# An antibody Fv against archaeal ribosomal protein eL8

An arginine stood out on one helix of the binding site, with a glutamate beside it and a lysine one turn away. It belonged to the target, the archaeal large ribosomal subunit protein eL8, and the binder facing it was an antibody Fv. All structures and binding changes described here were computed by a model, not observed in experiments.

Target sequence: MTMATYIKFETTAALAEKALKALEVARTTGKIRIGVNEVTKSIERGKAKLVIMAEDVDPPEIMIHIPILCNEKKIPYVYVKTKDELGKTAGLKVSTSSIAISDEGKAKKQIEEIQKDLEKIGK

Starting design: VH: QVQLVQSGAEVKKPGSSVKVSCKASGGTFKFPTTHWVRQAPGQGLEWMGEIIMIFGLTDYNQRFKGRVTITADESTSTAYMELSSLRSEDTAVYYCARSNSSGPFIWFYIWGQGTLVTVSS VL: DIVMTQTPLSLSVTPGQPASISCRSSQSLQDSNGSTFLHWYLQKPGQSPQLLIYEASKRASGVPDRFSGSGSGTDFTLKISRVEAEDVGVYYCMQSLEVPYTFGQGTKLEIK

Co-folded model of the target and the binder:
């Protein structure tokens, strides 16, 4: 059994819930990018405000670059437990591995709270 | 410290294709992105597209409608731009450029020397 | 596509005098954080473009302090406090907010 190397830290249930609530608000009032390729482009362009990754991606190798690129571009990122939960919150009928919030819409304060929580754990 | 060196000038006939190379030397950025910008004689600058080199992820200016293809050979740090179905108005200098190595914004901090492509019958 | 409009398109300046170039975008170039996706390049005669100003107001490495950028929203200005002979060339603004990235038409600066 191989541990997923793209999971760089533990996201508490409270922080994951904050991220999913921010995602739901941004989906309806802002802009989101769905899937590894669109998330990668959003980070590279400096448009991503928050990146959310599922912890159950298989194969995990498709995710390895995302935390690294986020760190280089100074984009905050967090994890949620499952692709199904992430996809459902994004309004999809299918699962997804990752999402970037590119326009916060009305979620700006929620994303700022997440950034503060990440700073408390050294992220 | 990073240098971008492009392939030499080309003369092409209408309807043909051209492939311009852009080789990088130096630099330490882990996920470089190469952009292509052209400039017709006496005219302004026009962004054509980009590639995130290690992933082969591209995006294009839709005004070229699939005539442009950008590829990369990450092992040699070389990007390529191919423009097909050439017309006389494609006569231009074609530049490659790299976006900044860090920070949240795209701006072109280094440019290649340019490659003149002349399309004439 | 975001349209970038520069004025003037041509500028003739006596050495030592100031110059000012305007760039207007068809939509705001600021995101929700107030970050500004506007950059300036100088293309000297016979050369590739070179970065002059990034994020509206930040000078690139090696750019003299006589160059300054300002502006917000849709209206941006590049100023040269005292034009020198080596400042001759074409100045372009560029937006990087949305793909395709777009440039202004260019402003040719000449010495009178």
């Amino acid at each position: 059994m191989t541990m997923a190397t793209y999971i760089k830290f533990e996201t508490t249930a409270a922080l994951a819930e904050k991220a999913l609530k921010a995602l739901e608000v941004a989906r309806t009032t802002g802009k989101i990018r769905i899937g590894v390729n669109e998330v990668t482009k959003s980070i590279e362009r400096g448009k991503a405000k928050l990146v959310i990754m599922a912890e159950d991606v298989d194969p995990p190798e498709i995710m390895i670059h995302i935390p690294i690129l986020c760190n280089e571009k100074k984009i905050p990122y967090v994890y949620v437990k499952t692709k199904d939960e992430l996809g459902k919150t994004a309004g999809l009928k299918v699962s997804t591995s990752s999402i970037a919030i590119s326009d916060e819409g009305k979620a700006k304060k929620q994303i700022e709270e997440i950034q503060k929580d990440l700073e408390k754990i050294g992220k | 410290q990073v240098q971008l060196v492009q392939s030499g000038a080309e003369v092409k006939k209408p309807g043909s294709s051209v492939k311009v190379s852009c080789k990088a030397s130096g630099g330490t950025f882990k996920f470089p992105t190469t952009h292509w910008v052209r400039q017709a004689p006496g005219q302004g600058l026009e962004w054509m597209g980009e590639i995130i080199m290690i992933f082969g992820l591209t995006d294009y200016n839709q005004r070229f409608k699939g005539r442009v293809t950008i590829t990369a050979d990450e092992s040699t740090s070389t990007a390529y731009m191919e423009l097909s179905s050439l017309r006389s108005e494609d006569t231009a200098v074609y530049y490659c450029a790299r976006s900044n190595s860090s920070g949240p914004f795209i701006w072109f901090y280094i440019w290649g020397q340019g490659t003149l492509v002349t399309v004439s019958s | 596509d975001i349209v970038m409009t520069q004025t003037p398109l041509s500028l003739s300046v006596t050495p030592g005098q100031p110059a000012s170039i305007s760039c207007r975008s068809s939509q705001s170039l600021q995101d929700s954080n107030g970050s500004t996706f506007l950059h300036w390049y100088l293309q000297k005669p016979g050369q590739s473009p070179q970065l002059l100003i990034y994020e509206a107001s930040k000078r690139a490495s090696g750019v003299p302090d006589r160059f300054s950028g300002s502006g917000s929203g849709t209206d941006f200005t590049l100023k040269i406090s005292r034009v020198e002979a080596e400042d001759v060339g074409v100045y372009y603004c560029m937006q990087s907010l949305e793909v395709p990235y777009t440039f202004g038409q260019g402003t040719k600066l000449e010495i009178k």

Numbering is sequential along each chain and follows no antibody scheme. Binder residues are labelled heavy or light, and all others belong to the target.

At the start, that arginine, Arg45, formed salt bridges with heavy Glu50 and heavy Asp59. Heavy Phe31, heavy Ile52, heavy Phe55 and heavy Leu57 lay against the target's helices, while the light chain met Lys47, Lys49, Glu104 and Lys108. This design served as the first running best.

## 1. Heavy positions 29, 105 and 106

Proline in place of heavy Phe29, serine in place of heavy Phe105 and valine in place of heavy Ile106 were together predicted to improve binding. Heavy Val106, in CDR-H3, settled against Arg45, whereas the isoleucine had made no lasting contact. The serine gained a faint contact with Lys73, the proline gave up one with Glu72, and light Phe37 stopped resting on Lys47.

Nonpolar contact with the arginine may have helped, but no edit was tested alone. All three were carried forward in the new running best.

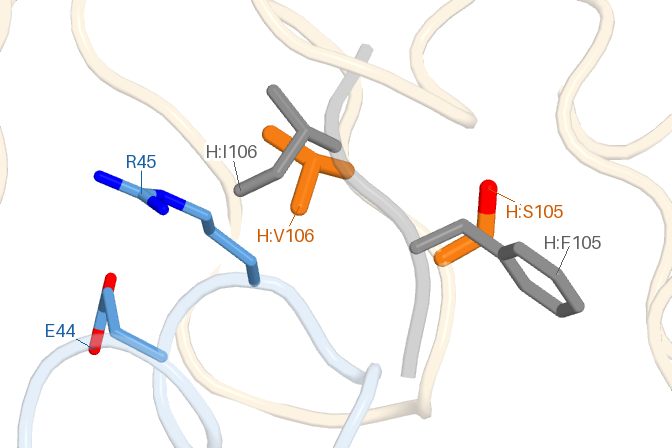
Serine in place of heavy Phe105 and valine in place of heavy Ile106, with old side chains gray, new ones orange, and target Glu44 and Arg45 blue. Each close-up shows one of several predicted models, with close polar atoms joined by dashes; a bond that most other predictions lack is treated as absent in the text.

## 2. Heavy position 101

Arginine in place of heavy Ser101 was predicted to be harmless, though no help. The serine in CDR-H3 had only grazed Glu72 and Lys73, and the arginine reached Glu72 to form a salt bridge. The cost of desolvating and ordering a long side chain may have cancelled the attraction. The edit was not kept.

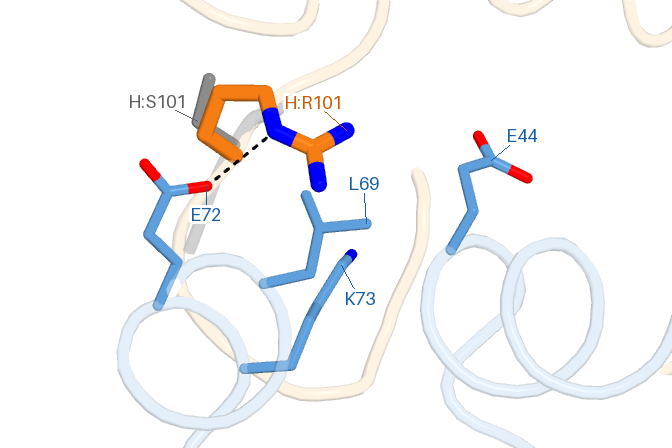
Arginine in place of heavy Ser101, with target Glu44, Leu69, Glu72 and Lys73.

## 3. Heavy position 33

With arginine in place of heavy Thr33, the design greatly underperformed the running best in silico. The CDR-H1 threonine had lain against Glu44 and hydrogen-bonded to it. Arginine engaged both the charge and the backbone of Glu44, but it came close to the positive Lys73, and heavy Leu57 lost its contact with Lys41. Repulsion and crowding probably outweighed the new salt bridge, and threonine stayed.

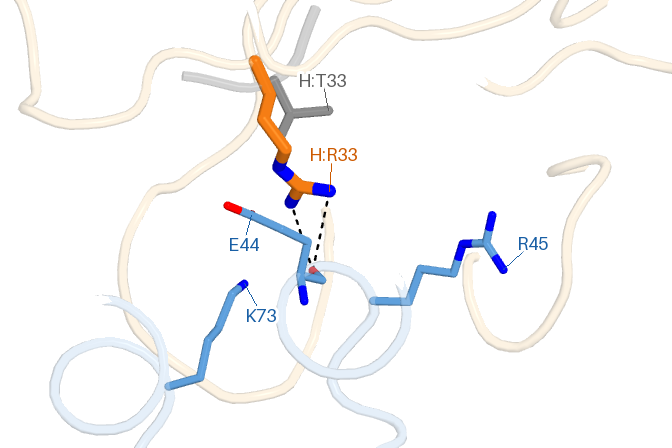
Arginine in place of heavy Thr33, with target Glu44, Arg45 and Lys73.

## 4. Light position 33

Valine in place of light Asn33 left predicted binding about the same. The CDR-L1 asparagine had skimmed Lys49, Glu104 and Lys108, and valine brushed Lys49 and Glu104. So loose a fit apparently made little distinction between an amide and a small hydrocarbon. The running best was unchanged.

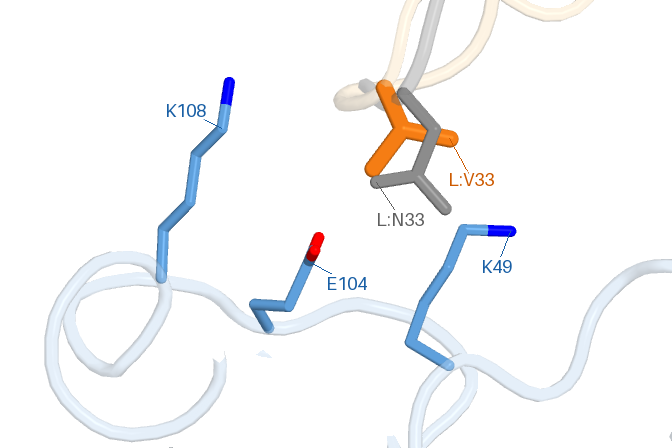
Valine in place of light Asn33, with target Lys49, Glu104 and Lys108.

## 5. Light position 32

Aspartate in place of light Ser32 was predicted to be harmful. This CDR-L1 serine had hydrogen-bonded to Glu104 and, through its backbone, to Lys108. Aspartate lost those bonds and set a negative charge beside Glu104. A hydroxyl can donate a hydrogen bond to a carboxylate, whereas another carboxylate repels it, which likely explained the result. Serine was retained.

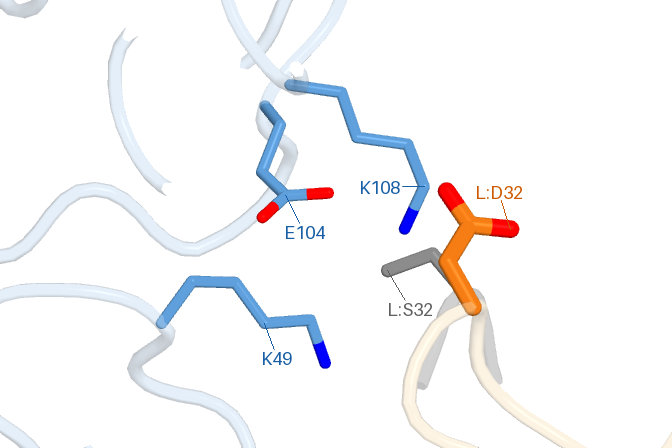
Aspartate in place of light Ser32, with target Lys49, Glu104 and Lys108.

## 6. Heavy position 101, light positions 32 and 37

A variant with glutamine in place of heavy Ser101, isoleucine in place of light Ser32 and glutamine in place of light Phe37 underperformed in silico. Heavy Gln101 remained as peripheral as the serine. Light Ile32 gave up the bonds to Glu104 and Lys108, leaning on Lys49 and Asp103 and bonding to Lys49 through its backbone. Light Gln37 exchanged faint contacts with Arg45 and Gly46 for a hydrogen bond to Lys47.

Nearby, light Asp31 switched its salt bridge from Lys49 to Lys47, light Asn33 bonded to the Gly46 backbone, and light Val99 came away from Arg45. The rearranged network seemed a poorer fit, though no single edit could be blamed. None was kept.

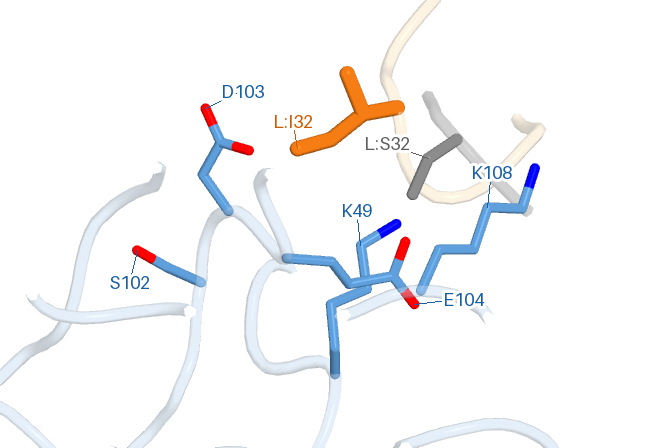
Isoleucine in place of light Ser32, with target Lys49, Ser102, Asp103, Glu104 and Lys108.

## 7. Heavy position 102

Aspartate in place of heavy Ser102 performed much like the running best in silico. Old and new side chains alike made only glancing contact with Glu72 and Lys73. The added charge found no salt-bridge partner, which may be why it mattered so little. The edit was set aside.

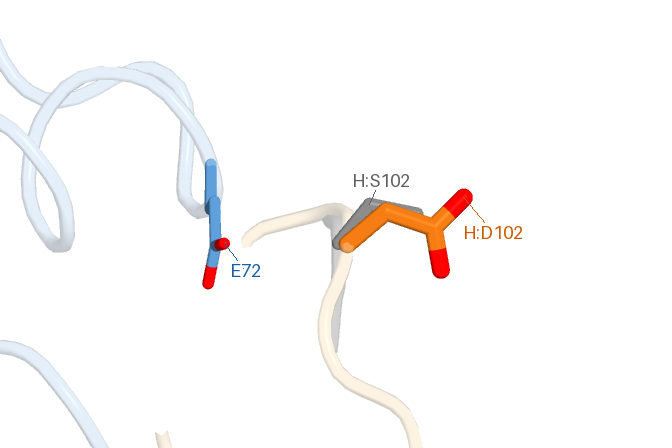
Aspartate in place of heavy Ser102, with target Glu72.

## 8. Heavy positions 30, 50 and 104

Phenylalanine in place of heavy Lys30, glutamine in place of heavy Glu50 and glutamine in place of heavy Pro104 were jointly predicted to impair binding. The phenylalanine rested on Ile68, which the lysine had merely brushed, and heavy Gln104 added Lys74 to the proline's faint contacts. Heavy Gln50 lost the salt bridge to Arg45, while heavy Asp59 gained one to Lys41.

Neutralizing a partner of Arg45 was a plausible cause, but so was freeing CDR-H3 from the proline's restraint. The set was discarded.

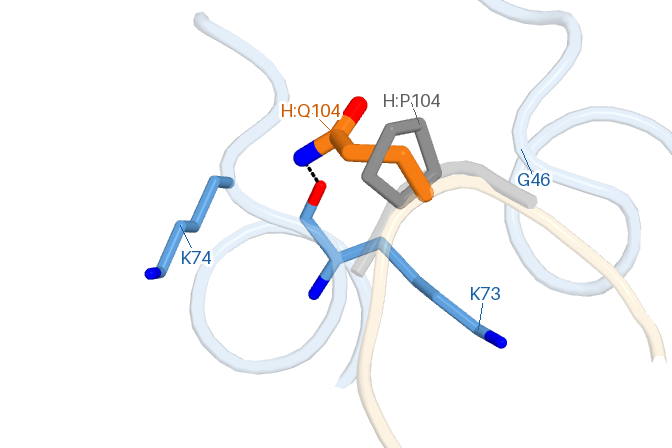
Glutamine in place of heavy Pro104, with target Gly46, Lys73 and Lys74.

## 9. Heavy positions 59 and 103, light position 32

Combining tyrosine in place of heavy Asp59, glutamine in place of heavy Gly103 and aspartate in place of light Ser32 was predicted to be very harmful. The tyrosine traded the Arg45 salt bridge for packing against Asn37, Thr40 and Lys41. Heavy Gln103 made a backbone hydrogen bond to Lys73, which the glycine had only grazed in the running best. Light Asp32 lost the serine's bonds and approached the negative Asp103.

Packing shifted too: heavy Phe31 moved from His65 and Leu69 to Glu72, heavy Phe55 picked up Ile68 and Leu69, and heavy Thr33 no longer lay against Glu44. The lost ion pair and the repulsion may both have contributed. Nothing was carried forward.

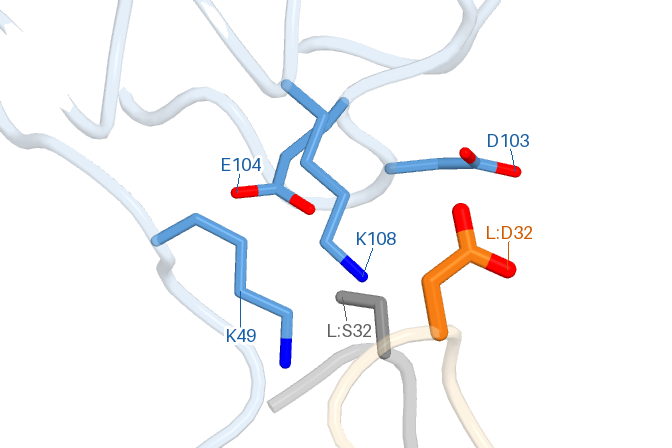
Aspartate in place of light Ser32, with target Lys49, Asp103, Glu104 and Lys108.

## 10. Heavy position 59

On its own, tyrosine in place of heavy Asp59 was predicted to impair binding severely. The CDR-H2 aspartate had paired with Arg45, but the variant could not be placed reliably on the target, so its contacts were unknown. A bulky neutral ring apparently could not stand in for the acid, and this edit might have accounted for much of the loss in trial 9. It was rejected.

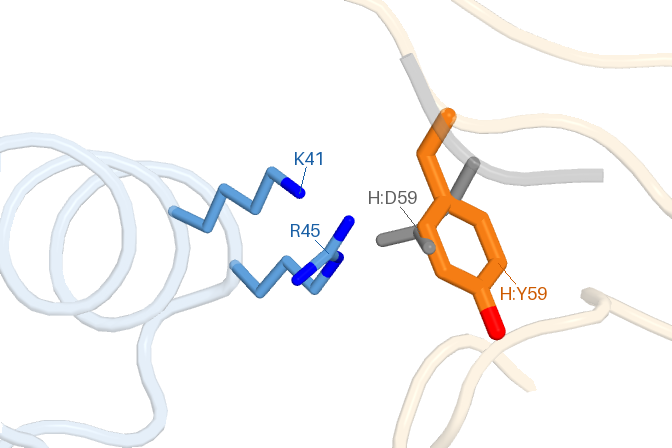
Tyrosine in place of heavy Asp59, with target Lys41 and Arg45.

## 11. Heavy position 57, light positions 31 and 32

With asparagine in place of heavy Leu57, threonine in place of light Asp31 and phenylalanine in place of light Ser32, the design underperformed by a wide margin in silico. No dependable model of the complex emerged. The edits removed the leucine covering Asn37, Thr40 and Lys41, the acid paired with Lys49, and the hydroxyl bonded to Glu104. Any of these losses could have mattered, and the running best stood.

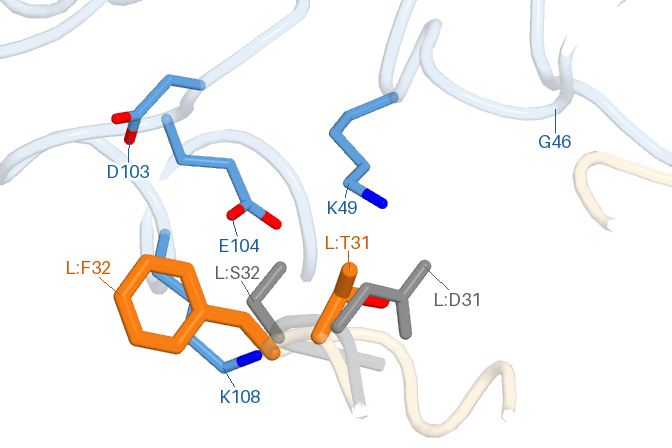
Phenylalanine in place of light Ser32 and threonine in place of light Asp31, laid onto the earlier design's pose, with target Gly46, Lys49, Asp103, Glu104 and Lys108.

## 12. Heavy position 59

Glutamate in place of heavy Asp59 was predicted to be helpful. Aspartate had formed a salt bridge with Arg45, and glutamate kept it while also pairing with Lys41. Its extra methylene probably let the same charge reach between these basic residues on successive helical turns. In this model the backbone of heavy Gly103 also bonded to Glu72 and Lys73. The variant became the running best.

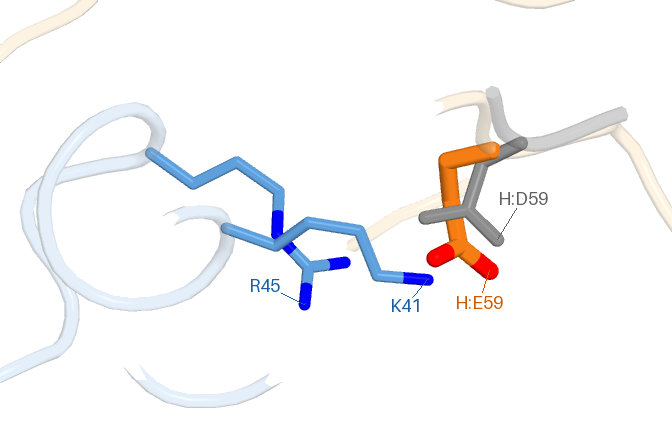
Glutamate in place of heavy Asp59, with target Lys41 and Arg45.

## 13. Heavy position 103

Tyrosine in place of heavy Gly103 underperformed the new running best in silico. The backbone bond to Lys73 survived, but the glycine's hydrogen bond to the Glu72 backbone did not, and heavy Leu57 slipped off Lys41. Heavy Ser101 gained a hydrogen bond to Glu72, and light Asn33 came to rest on Lys49. Glycine may have allowed CDR-H3 a close approach that a large side chain hindered. The edit was dropped.

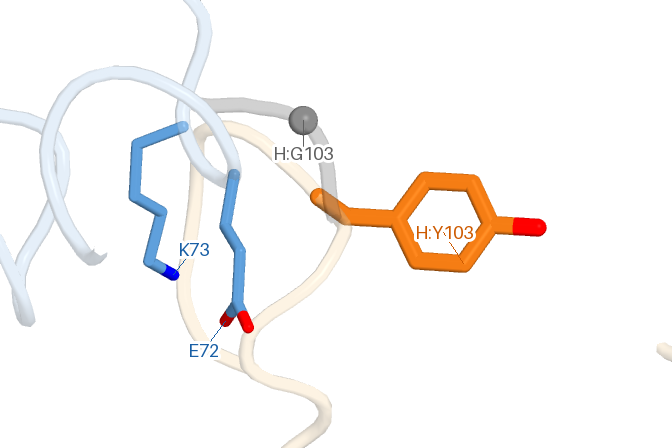
Tyrosine in place of heavy Gly103, with target Glu72 and Lys73.

## 14. Heavy positions 55 and 103, light position 97

Asparagine in place of heavy Phe55, isoleucine in place of heavy Gly103 and phenylalanine in place of light Leu97 were together predicted to be highly harmful. Previously the heavy-chain ring had covered Thr40 and His65, the glycine had bonded to Glu72 and Lys73, and the leucine's backbone had bonded to Lys47. The variant's placement was too uncertain to show what survived. Lost aromatic packing and a strained loop were only possible explanations, and the edits were abandoned.

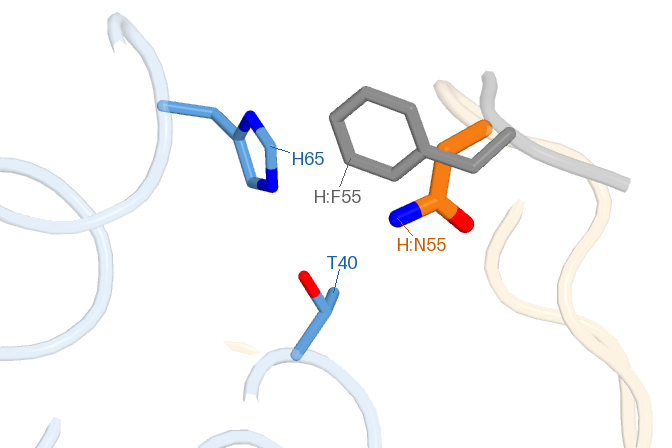
Asparagine in place of heavy Phe55, laid onto the earlier design's pose, with target Thr40 and His65.

## 15. Heavy positions 99, 101 and 102

A design carrying glycine in place of heavy Ser99, aspartate in place of heavy Ser101 and phenylalanine in place of heavy Ser102 badly underperformed in silico. The serines had lightly touched Glu44, Glu72 or Lys73. The variant bound in a different modelled pose, with heavy Phe102 against Thr29, heavy Asp101 brushing Thr29 and Lys106, and heavy Gly99 making no lasting contact.

The serines may have helped shape CDR-H3, since their sparse contacts did not explain so large a loss. They were retained.

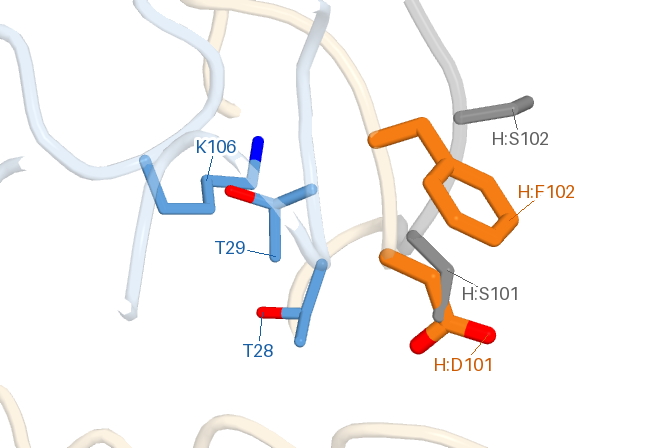
Phenylalanine in place of heavy Ser102 and aspartate in place of heavy Ser101, with the old binder laid onto the new pose and target Thr28, Thr29 and Lys106 drawn.

## 16. Heavy positions 57, 101 and 103

Isoleucine in place of heavy Leu57, arginine in place of heavy Ser101 and glutamine in place of heavy Gly103 were predicted, as a set, to impair binding. Isoleucine covered the same residues as leucine, although heavy Thr58 lost its backbone bond to Lys41. The arginine formed salt bridges with Glu44 and Glu72, and the backbone of heavy Ser102 bonded to Lys74.

Heavy Gln103, like tyrosine before it, held Lys73 but lost the bond to the Glu72 backbone. Because the arginine alone had been neutral in an earlier design, suspicion fell on the other edits. None was adopted.

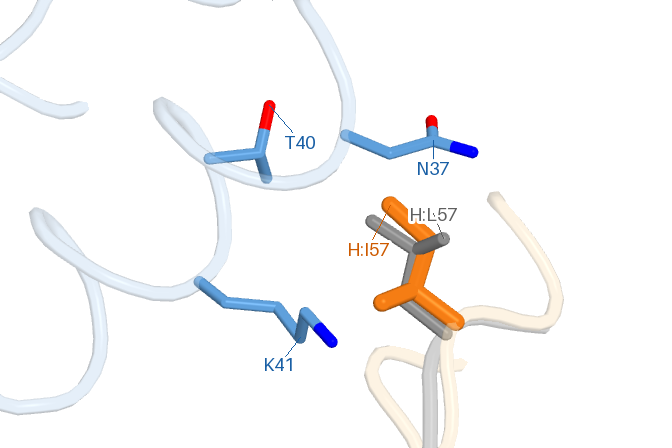
Isoleucine in place of heavy Leu57, with target Asn37, Thr40 and Lys41.

## 17. Heavy positions 57 and 59, light position 32

With isoleucine in place of heavy Leu57, aspartate in place of heavy Glu59 and asparagine in place of light Ser32, binding was predicted to be sharply impaired. Isoleucine again kept the leucine's contacts, but aspartate paired only with Arg45, and asparagine merely skimmed Glu104 and Lys108. Heavy Phe55 also left Thr40, while heavy Ser99 gained a hydrogen bond to Glu44. These conservative edits seemed to add up to a large loss of fit, and the running best stayed as it was.

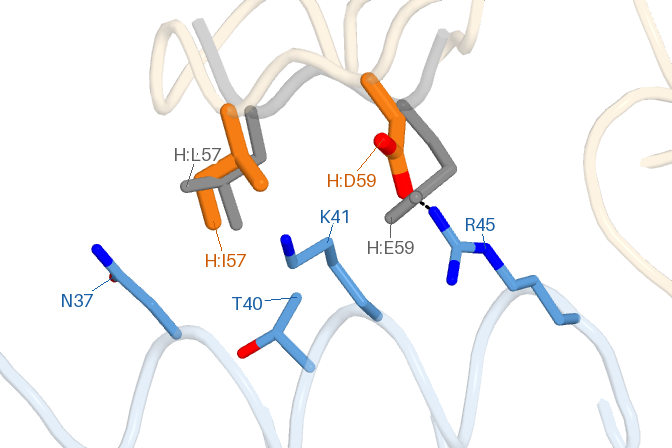
Isoleucine in place of heavy Leu57 and aspartate in place of heavy Glu59, with target Asn37, Thr40, Lys41 and Arg45.

## The resulting design and the target's preferences

The overall best came from trial 12 and far outperformed the starting design in silico. It carried heavy Pro29, heavy Glu59, heavy Ser105 and heavy Val106, and its interface was modelled with confidence.

Final design: VH: QVQLVQSGAEVKKPGSSVKVSCKASGGTPKFPTTHWVRQAPGQGLEWMGEIIMIFGLTEYNQRFKGRVTITADESTSTAYMELSSLRSEDTAVYYCARSNSSGPSVWFYIWGQGTLVTVSS VL: DIVMTQTPLSLSVTPGQPASISCRSSQSLQDSNGSTFLHWYLQKPGQSPQLLIYEASKRASGVPDRFSGSGSGTDFTLKISRVEAEDVGVYYCMQSLEVPYTFGQGTKLEIK

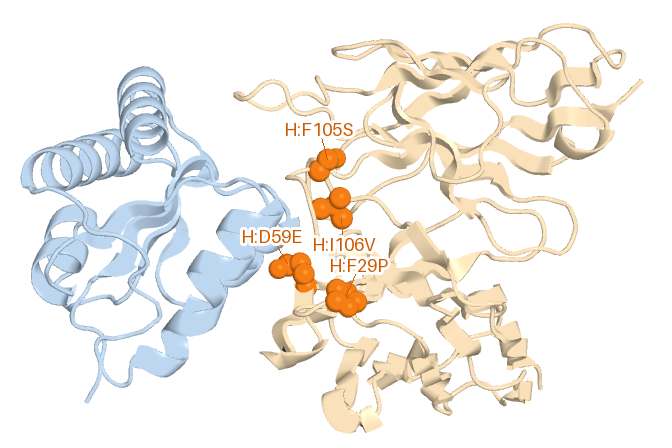
The whole final complex, with the target pale blue, the binder pale orange and the side chains that differ from the start as orange spheres.

The predictions favored an acid at heavy position 59, preferably glutamate, which reached both Lys41 and Arg45. Heavy Val106 and light Val99 supplied small nonpolar surfaces against Arg45. The role of heavy Glu50 was less clear, since it ended near the like-charged Glu44. Along the helices, the favored design used aromatic rings at heavy positions 31 and 55, aliphatic side chains at heavy 52 and 57, and a compact hydroxyl-bearing residue at heavy 33, although only the last was tested alone.

At the edges, the predictions favored glycine at heavy 103 for backbone bonding to Glu72 and Lys73, and serine at light 32 facing Glu104. The design also retained light Asp31 for Lys49 and the backbone bond from light Leu97 to Lys47.

The edits to avoid, by these predictions, were tyrosine at heavy 59, arginine at heavy 33, aspartate at light 32 and bulk at heavy 103. Single edits at heavy 101, heavy 102 and light 33 were tolerated without gain, and a new salt bridge did not by itself ensure better predicted binding.